Interviewer: The target is a RanBP2-type domain-containing protein from the Fusarium sambucinum species complex: MAPITGIIDIHKNWRCDCGTINSIAEKYCTNCKEPRKKGSHALTHNNLKIGTLGTVFTDGREHWLYDKYSVDAYNLVVAEGC

The starting antibody Fv, numbered sequentially along each chain, is: VH: QVQLVQSGAEVKKPGSSVKVSCKASGYTFTNYLIHWVRQAPGQGLEWMGWILPQNGITQYNEKFKGRVTITADKSTSTAYMELSSLRSEDTAVYYCARLDNGLDYWGQGTTVTVSS VL: DIQMTQSPSSLSASVGDRVTITCKASQNIDLYLAWYQQKPGKAPKSLISSAFILQSGVPSRFSGSGSGTDFTLTISSLQPEDFATYFCQQQDNLPSTFGQGTKVEIK

Designer: None of these binders has been made or tested; structures and outcomes alike are predictions.

Interviewer: The first candidate pairs heavy N55F in CDR-H2 with light D92N in CDR-L3. What happens?

Designer: It is a better predicted binder and becomes the baseline. Heavy Asn55 touches only target Val77, while the larger Phe also reaches Asn46 and Cys82, plausibly burying more surface. Light Asn92 gives up a salt bridge to target Lys68 but rests against it and keeps its backbone hydrogen bond. This comparison cannot divide the credit.

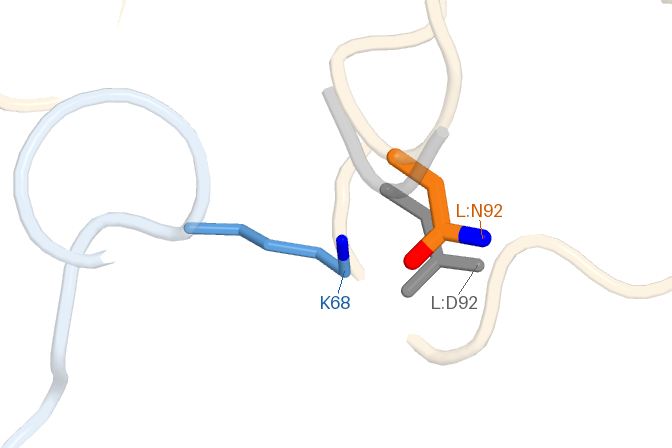
Light D92N beside target Lys68, with the old side chain gray, the new one orange and the target blue. These views use one predicted model apiece and draw its polar contacts as dashes; the text follows the consensus of the predictions, so the two can differ.

Interviewer: What about heavy N31Y in CDR-H1?

Designer: Predicted affinity is about the same, so the baseline stays. Heavy Asn31 hydrogen-bonds to the backbone of target Asn47, whereas Tyr lies against that residue, apparently an even trade. Both keep the main-chain bond with target Lys49.

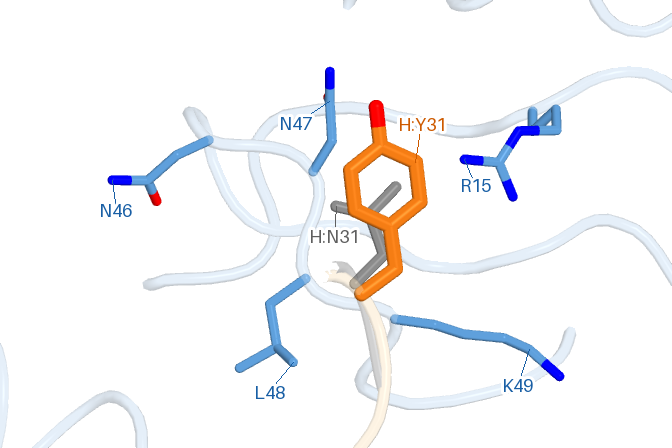
Heavy N31Y with target Arg15, Asn47 and Lys49.

Interviewer: And next door, heavy Y32D?

Designer: That is predicted to diminish binding greatly. The ring of heavy Tyr32 lies against target Lys49. Asp could in principle pair with that lysine, but here it hardly reaches it, and heavy Asn31 loses its bond to target Asn47. The change seems to surrender packing without gaining a salt bridge.

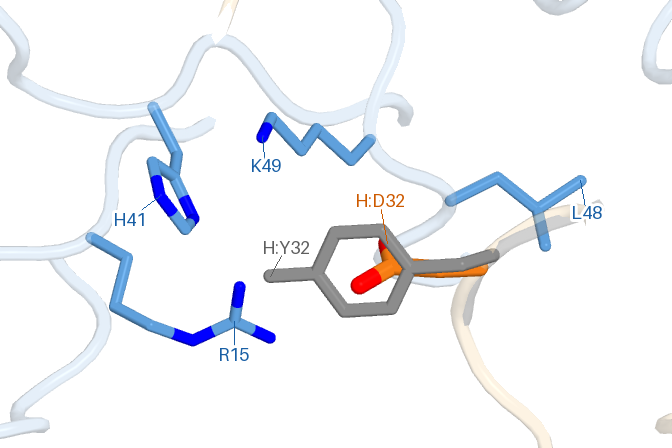
Heavy Y32D with target Arg15, His41, Leu48 and Lys49.

Interviewer: How does light S96W in CDR-L3 fare?

Designer: It is expected to be a much weaker binder. Both Ser and Trp contact target Tyr69, but with Trp the backbone of light Asn93 loses its hydrogen bond to that tyrosine, and heavy Leu52 leaves target Ala73. The bulky indole probably crowds a site suited to something small.

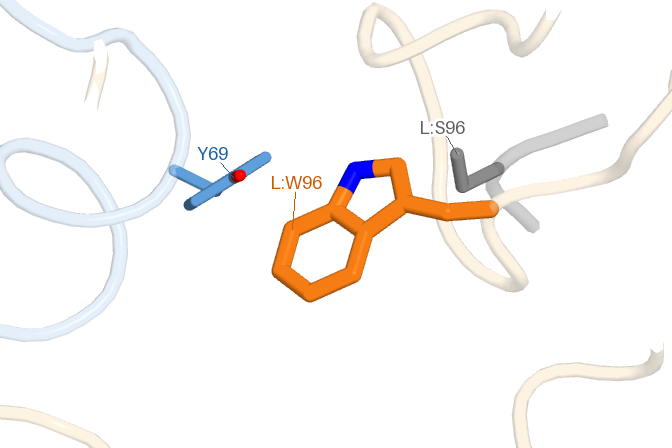
Light S96W beside target Tyr69.

Interviewer: What does heavy L52Y do in CDR-H2?

Designer: It is predicted to boost binding and joins the baseline. Tyr keeps the contacts Leu makes with target Leu48 and Ala73, extends to Val77 and hydrogen-bonds to Asn46. A ring tipped with a hydroxyl seems well matched to this hydrophobic patch with a polar edge.

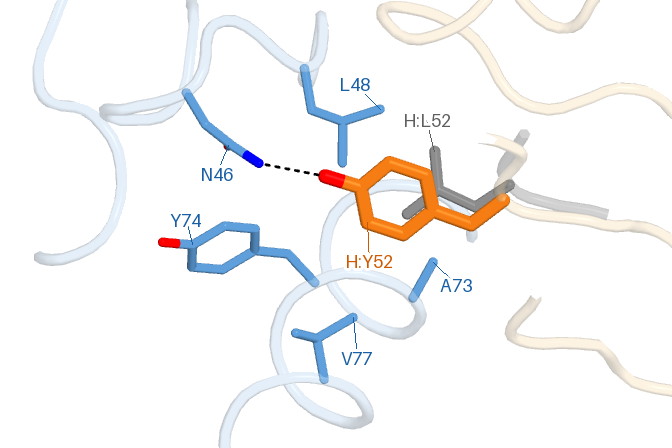
Heavy L52Y among target Asn46, Leu48, Ala73 and Val77.

Interviewer: And heavy N31Y on this new baseline?

Designer: Predicted binding is essentially unchanged, and the change is left out. Tyr still touches target Asn47 and keeps the main-chain bond with Lys49, but it loses the hydrogen bond to Asn47 and finds no new partner.

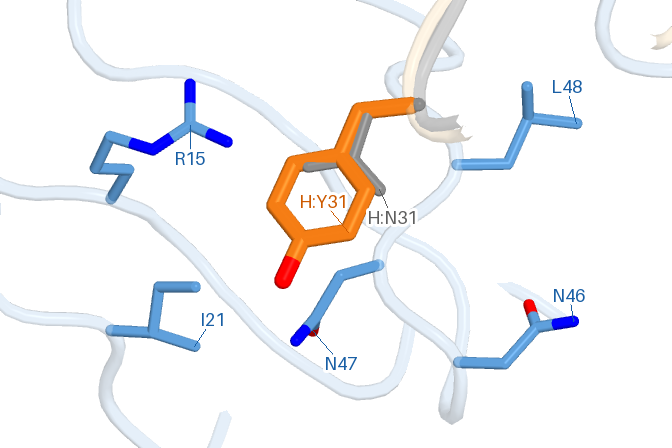
Heavy N31Y with target Arg15, Ile21 and Asn47.

Interviewer: Suppose heavy L33F in CDR-H1, heavy D100R in CDR-H3 and light L94D in CDR-L3 come together?

Designer: That candidate is far less likely to bind, by the model. In the baseline, both leucines contact target Tyr69, and heavy Asp100 forms a salt bridge with target Lys49. The candidate has no reliable placement, so its contacts cannot be read. Added bulk, Arg facing Lys, or a charge beside the tyrosine ring could each contribute.

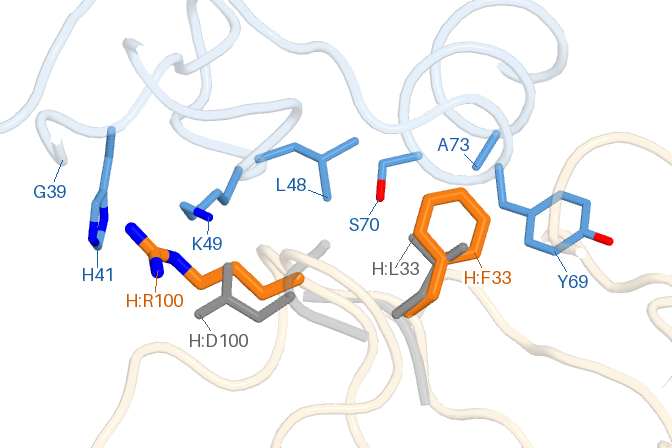
Heavy L33F and D100R laid onto the earlier pose, near target Lys49, Tyr69 and Ala73.

Interviewer: What comes of light Q91H in CDR-L3?

Designer: Predicted affinity is lower. His contacts target Tyr69 just as Gln does, and light Ser96 even gains a backbone hydrogen bond to it. The contacts don't explain the decline.

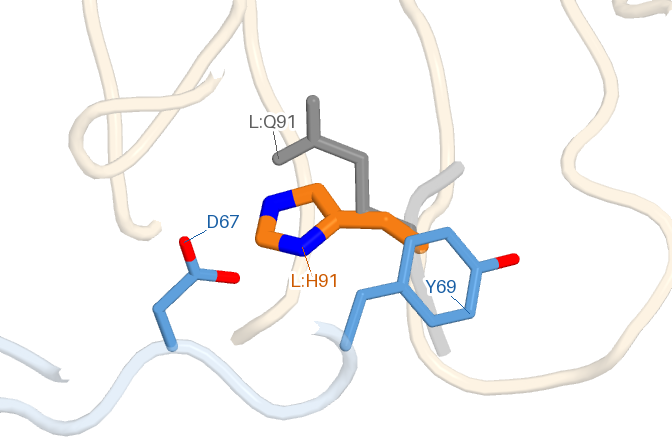
Light Q91H with target Asp67 and Tyr69.

Interviewer: How about light Y32E in CDR-L1 with light S96F?

Designer: This is a far poorer predicted binder, with no trustworthy pose. It removes the ring that light Tyr32 sets against target Lys68 and puts a large ring where light Ser96 meets target Tyr69. Crowding would fit the Trp96 result, but either change could be responsible.

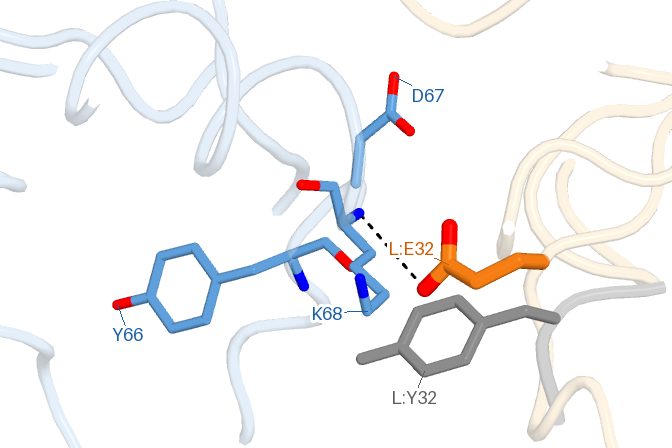
Light Y32E near target Tyr66, Asp67 and Lys68.

Interviewer: What if heavy Y32D accompanies the reversion light N92D?

Designer: Predicted affinity is much lower. Light Asp92 regains its salt bridge with target Lys68, but heavy Asp32 only grazes target Leu48 and Lys49, and heavy Asn31 loses its main-chain bond with Lys49. That resembles the loosening of CDR-H1 with Y32D alone.

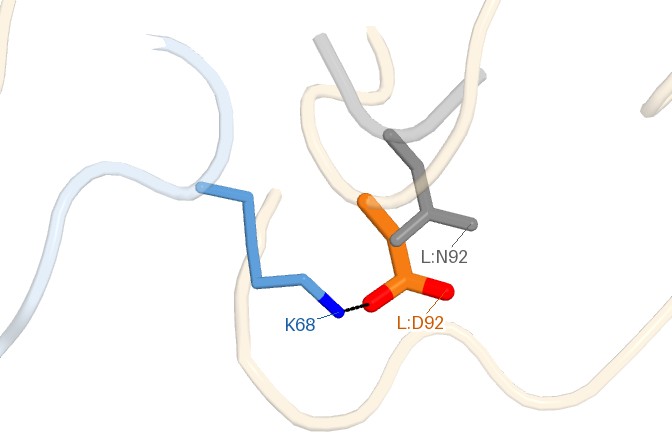
Light N92D beside target Lys68.

Interviewer: And light Q91L?

Designer: It is about as likely to bind, by the model, so the baseline holds. Leu takes over the contact Gln makes with target Tyr69, suggesting that the amide is dispensable. Elsewhere, heavy Asn101 gains hydrogen bonds to target Lys49 and Leu65, while light Asn92 comes away from target Lys68.

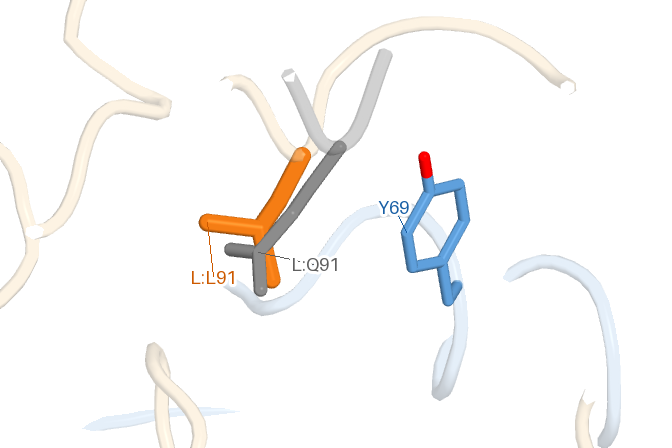
Light Q91L beside target Tyr69.

Interviewer: What does light N92D do by itself?

Designer: Predicted affinity stays level, and Asn remains. Asp replaces simple contact with target Lys68 by a salt bridge and a backbone hydrogen bond, perhaps offset by the cost of stripping water from the charges. This points to heavy Y32D as the liability when the two are paired.

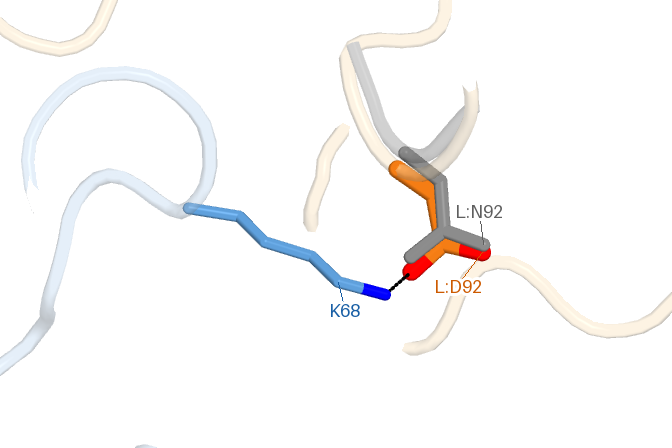
Light N92D and target Lys68.

Interviewer: How do heavy N31Y, heavy Y32D and light Q91L behave together?

Designer: The combination is expected to be a stronger binder, and all three enter the baseline. Heavy residue 31 leaves target Asn47 and Lys49; as Tyr, it lies against Arg15 and His41 and hydrogen-bonds to the arginine. Heavy Asp32 now forms a salt bridge with target Lys49, while light Leu91 maintains contact with target Tyr69. Heavy Tyr52 loses its bond to target Asn46.

Singly, on the baselines of their day, two of these changes are neutral and one is very costly. My inference is that Tyr31 and Asp32 together let the loop settle differently, though no candidate isolates that pair.

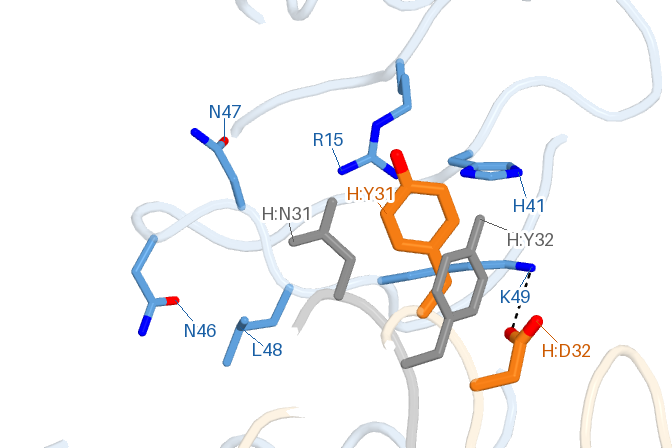
Heavy N31Y and Y32D with target Arg15, His41, Asn47 and Lys49.

Interviewer: What follows from the reversion heavy F55N?

Designer: It is predicted to diminish binding sharply, so Phe stays. The ring spans target Leu48, Val77 and Cys82, whereas Asn scarcely brushes Val77. This isolates heavy position 55 and suggests that covering the hydrophobic patch matters greatly.

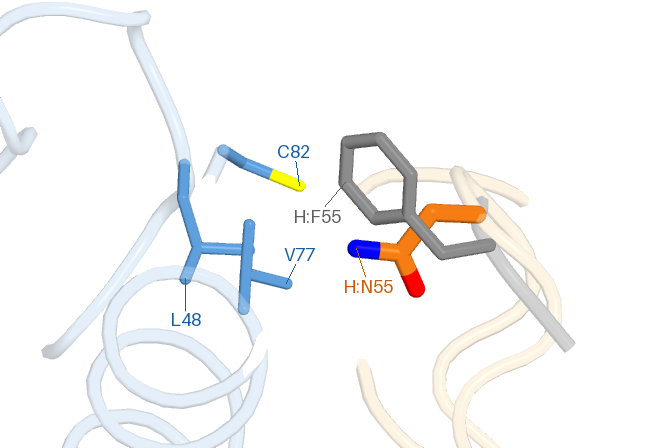
Heavy F55N with target Leu48, Val77 and Cys82.

Interviewer: And heavy D100G in CDR-H3?

Designer: It makes a poorer predicted binder. Gly removes a negative charge close to target Asp67, but also the salt bridge with Lys49, and heavy Asn101 loses its backbone bond to Asp67. The bridge apparently outweighs the repulsion, and glycine may also loosen the loop.

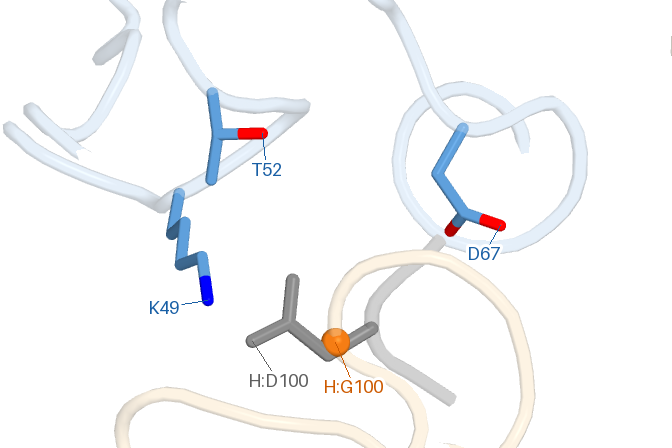
Heavy D100G with target Lys49, Thr52 and Asp67.

Interviewer: What about heavy L99R in CDR-H3, with light L31N in CDR-L1 and light L94F?

Designer: Predicted affinity falls a long way. Heavy Leu99 touches target Asp67 and Tyr69; Arg makes a salt bridge with Asp67 but leaves Tyr69, and the backbone bonds from heavy Asn101 and Gly102 to Asp67 vanish. Light Asn31 loses the leucine's contact with target Pro3, and light Phe94 retains little of the contact with Tyr69. No single change can be blamed.

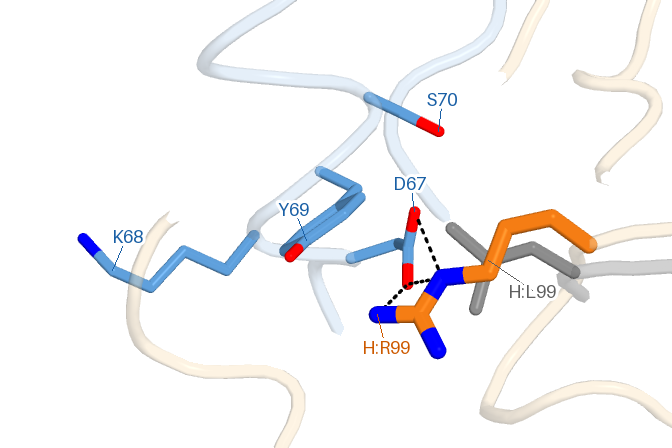
Heavy L99R with target Asp67, Lys68, Tyr69 and Ser70.

Interviewer: How do light L31V and L91I fare?

Designer: They yield a much weaker binder in the prediction. Light Val31 loses target Pro3, and light Ile91 loses Tyr69. Heavy Tyr31 also moves from target Arg15 and His41 back to Asn47. Both new residues are still hydrophobic, so shape may be the issue, as each branches closer to the backbone than Leu.

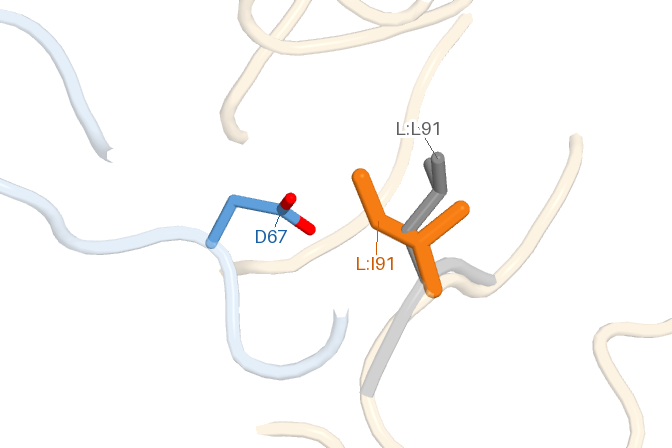
Light L91I near target Asp67, with the old binder laid onto the new pose.

Interviewer: And heavy L99R with heavy N101S, both in CDR-H3?

Designer: By the model, that candidate is much less likely to bind. Heavy Arg99 again pairs with target Asp67 and abandons Tyr69, while the shorter Ser lacks the hydrogen bonds Asn101 makes with target Thr52 and Asp67. The antibody shifts, and heavy Asp32 loses its salt bridge. Arg99 is suspect, but never appears alone.

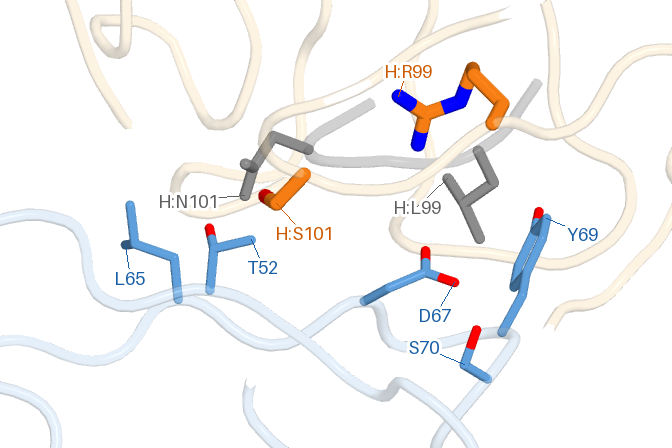
Heavy L99R and N101S with target Thr52, Leu65, Asp67 and Tyr69.

Interviewer: Which design is best overall?

Designer: The baseline carrying heavy N31Y, Y32D, L52Y and N55F with light Q91L and D92N. It is a far better predicted binder than the start, with a confidently modelled interface: VH: QVQLVQSGAEVKKPGSSVKVSCKASGYTFTYDLIHWVRQAPGQGLEWMGWIYPQFGITQYNEKFKGRVTITADKSTSTAYMELSSLRSEDTAVYYCARLDNGLDYWGQGTTVTVSS VL: DIQMTQSPSSLSASVGDRVTITCKASQNIDLYLAWYQQKPGKAPKSLISSAFILQSGVPSRFSGSGSGTDFTLTISSLQPEDFATYFCQQLNNLPSTFGQGTKVEIK

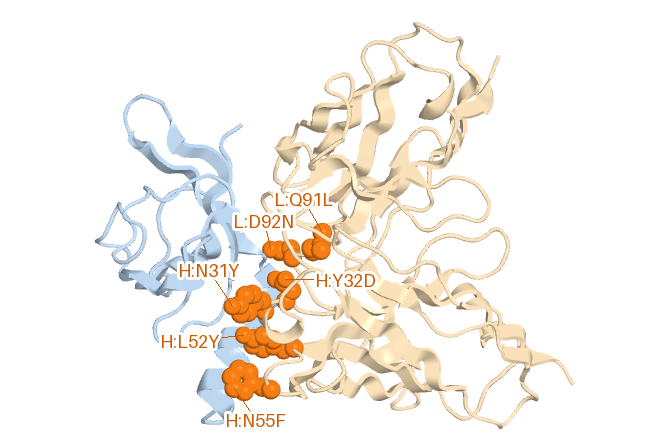
The whole final complex, target pale blue and binder pale orange, with side chains that differ from the start as orange spheres.

Interviewer: So what does this target want from a binder?

Designer: The predictions favor aromatic rings at heavy 52 and 55, covering the hydrophobic patch around target Leu48 and Val77. They favor acids at heavy 32 and 100 facing target Lys49, although Asp32 pays off only in the combination that includes heavy Tyr31 and light Leu91. Around target Tyr69, they favor keeping leucines at heavy 33 and 99 and light 94, Leu or Gln at light 91, and a small Ser at light 96. The hydrogen bonds from heavy Asn101 and Gly102 to target Thr52 and Asp67 also look worth preserving, while light 92 accepts Asn or Asp.

They disfavor bulk at light 96, His at light 91, a small polar residue at heavy 55, Gly at heavy 100, and heavy Asp32 introduced alone. Nor do they reward every salt bridge: an added charge pair seems useful only when the surrounding packing and hydrogen bonds are kept or replaced.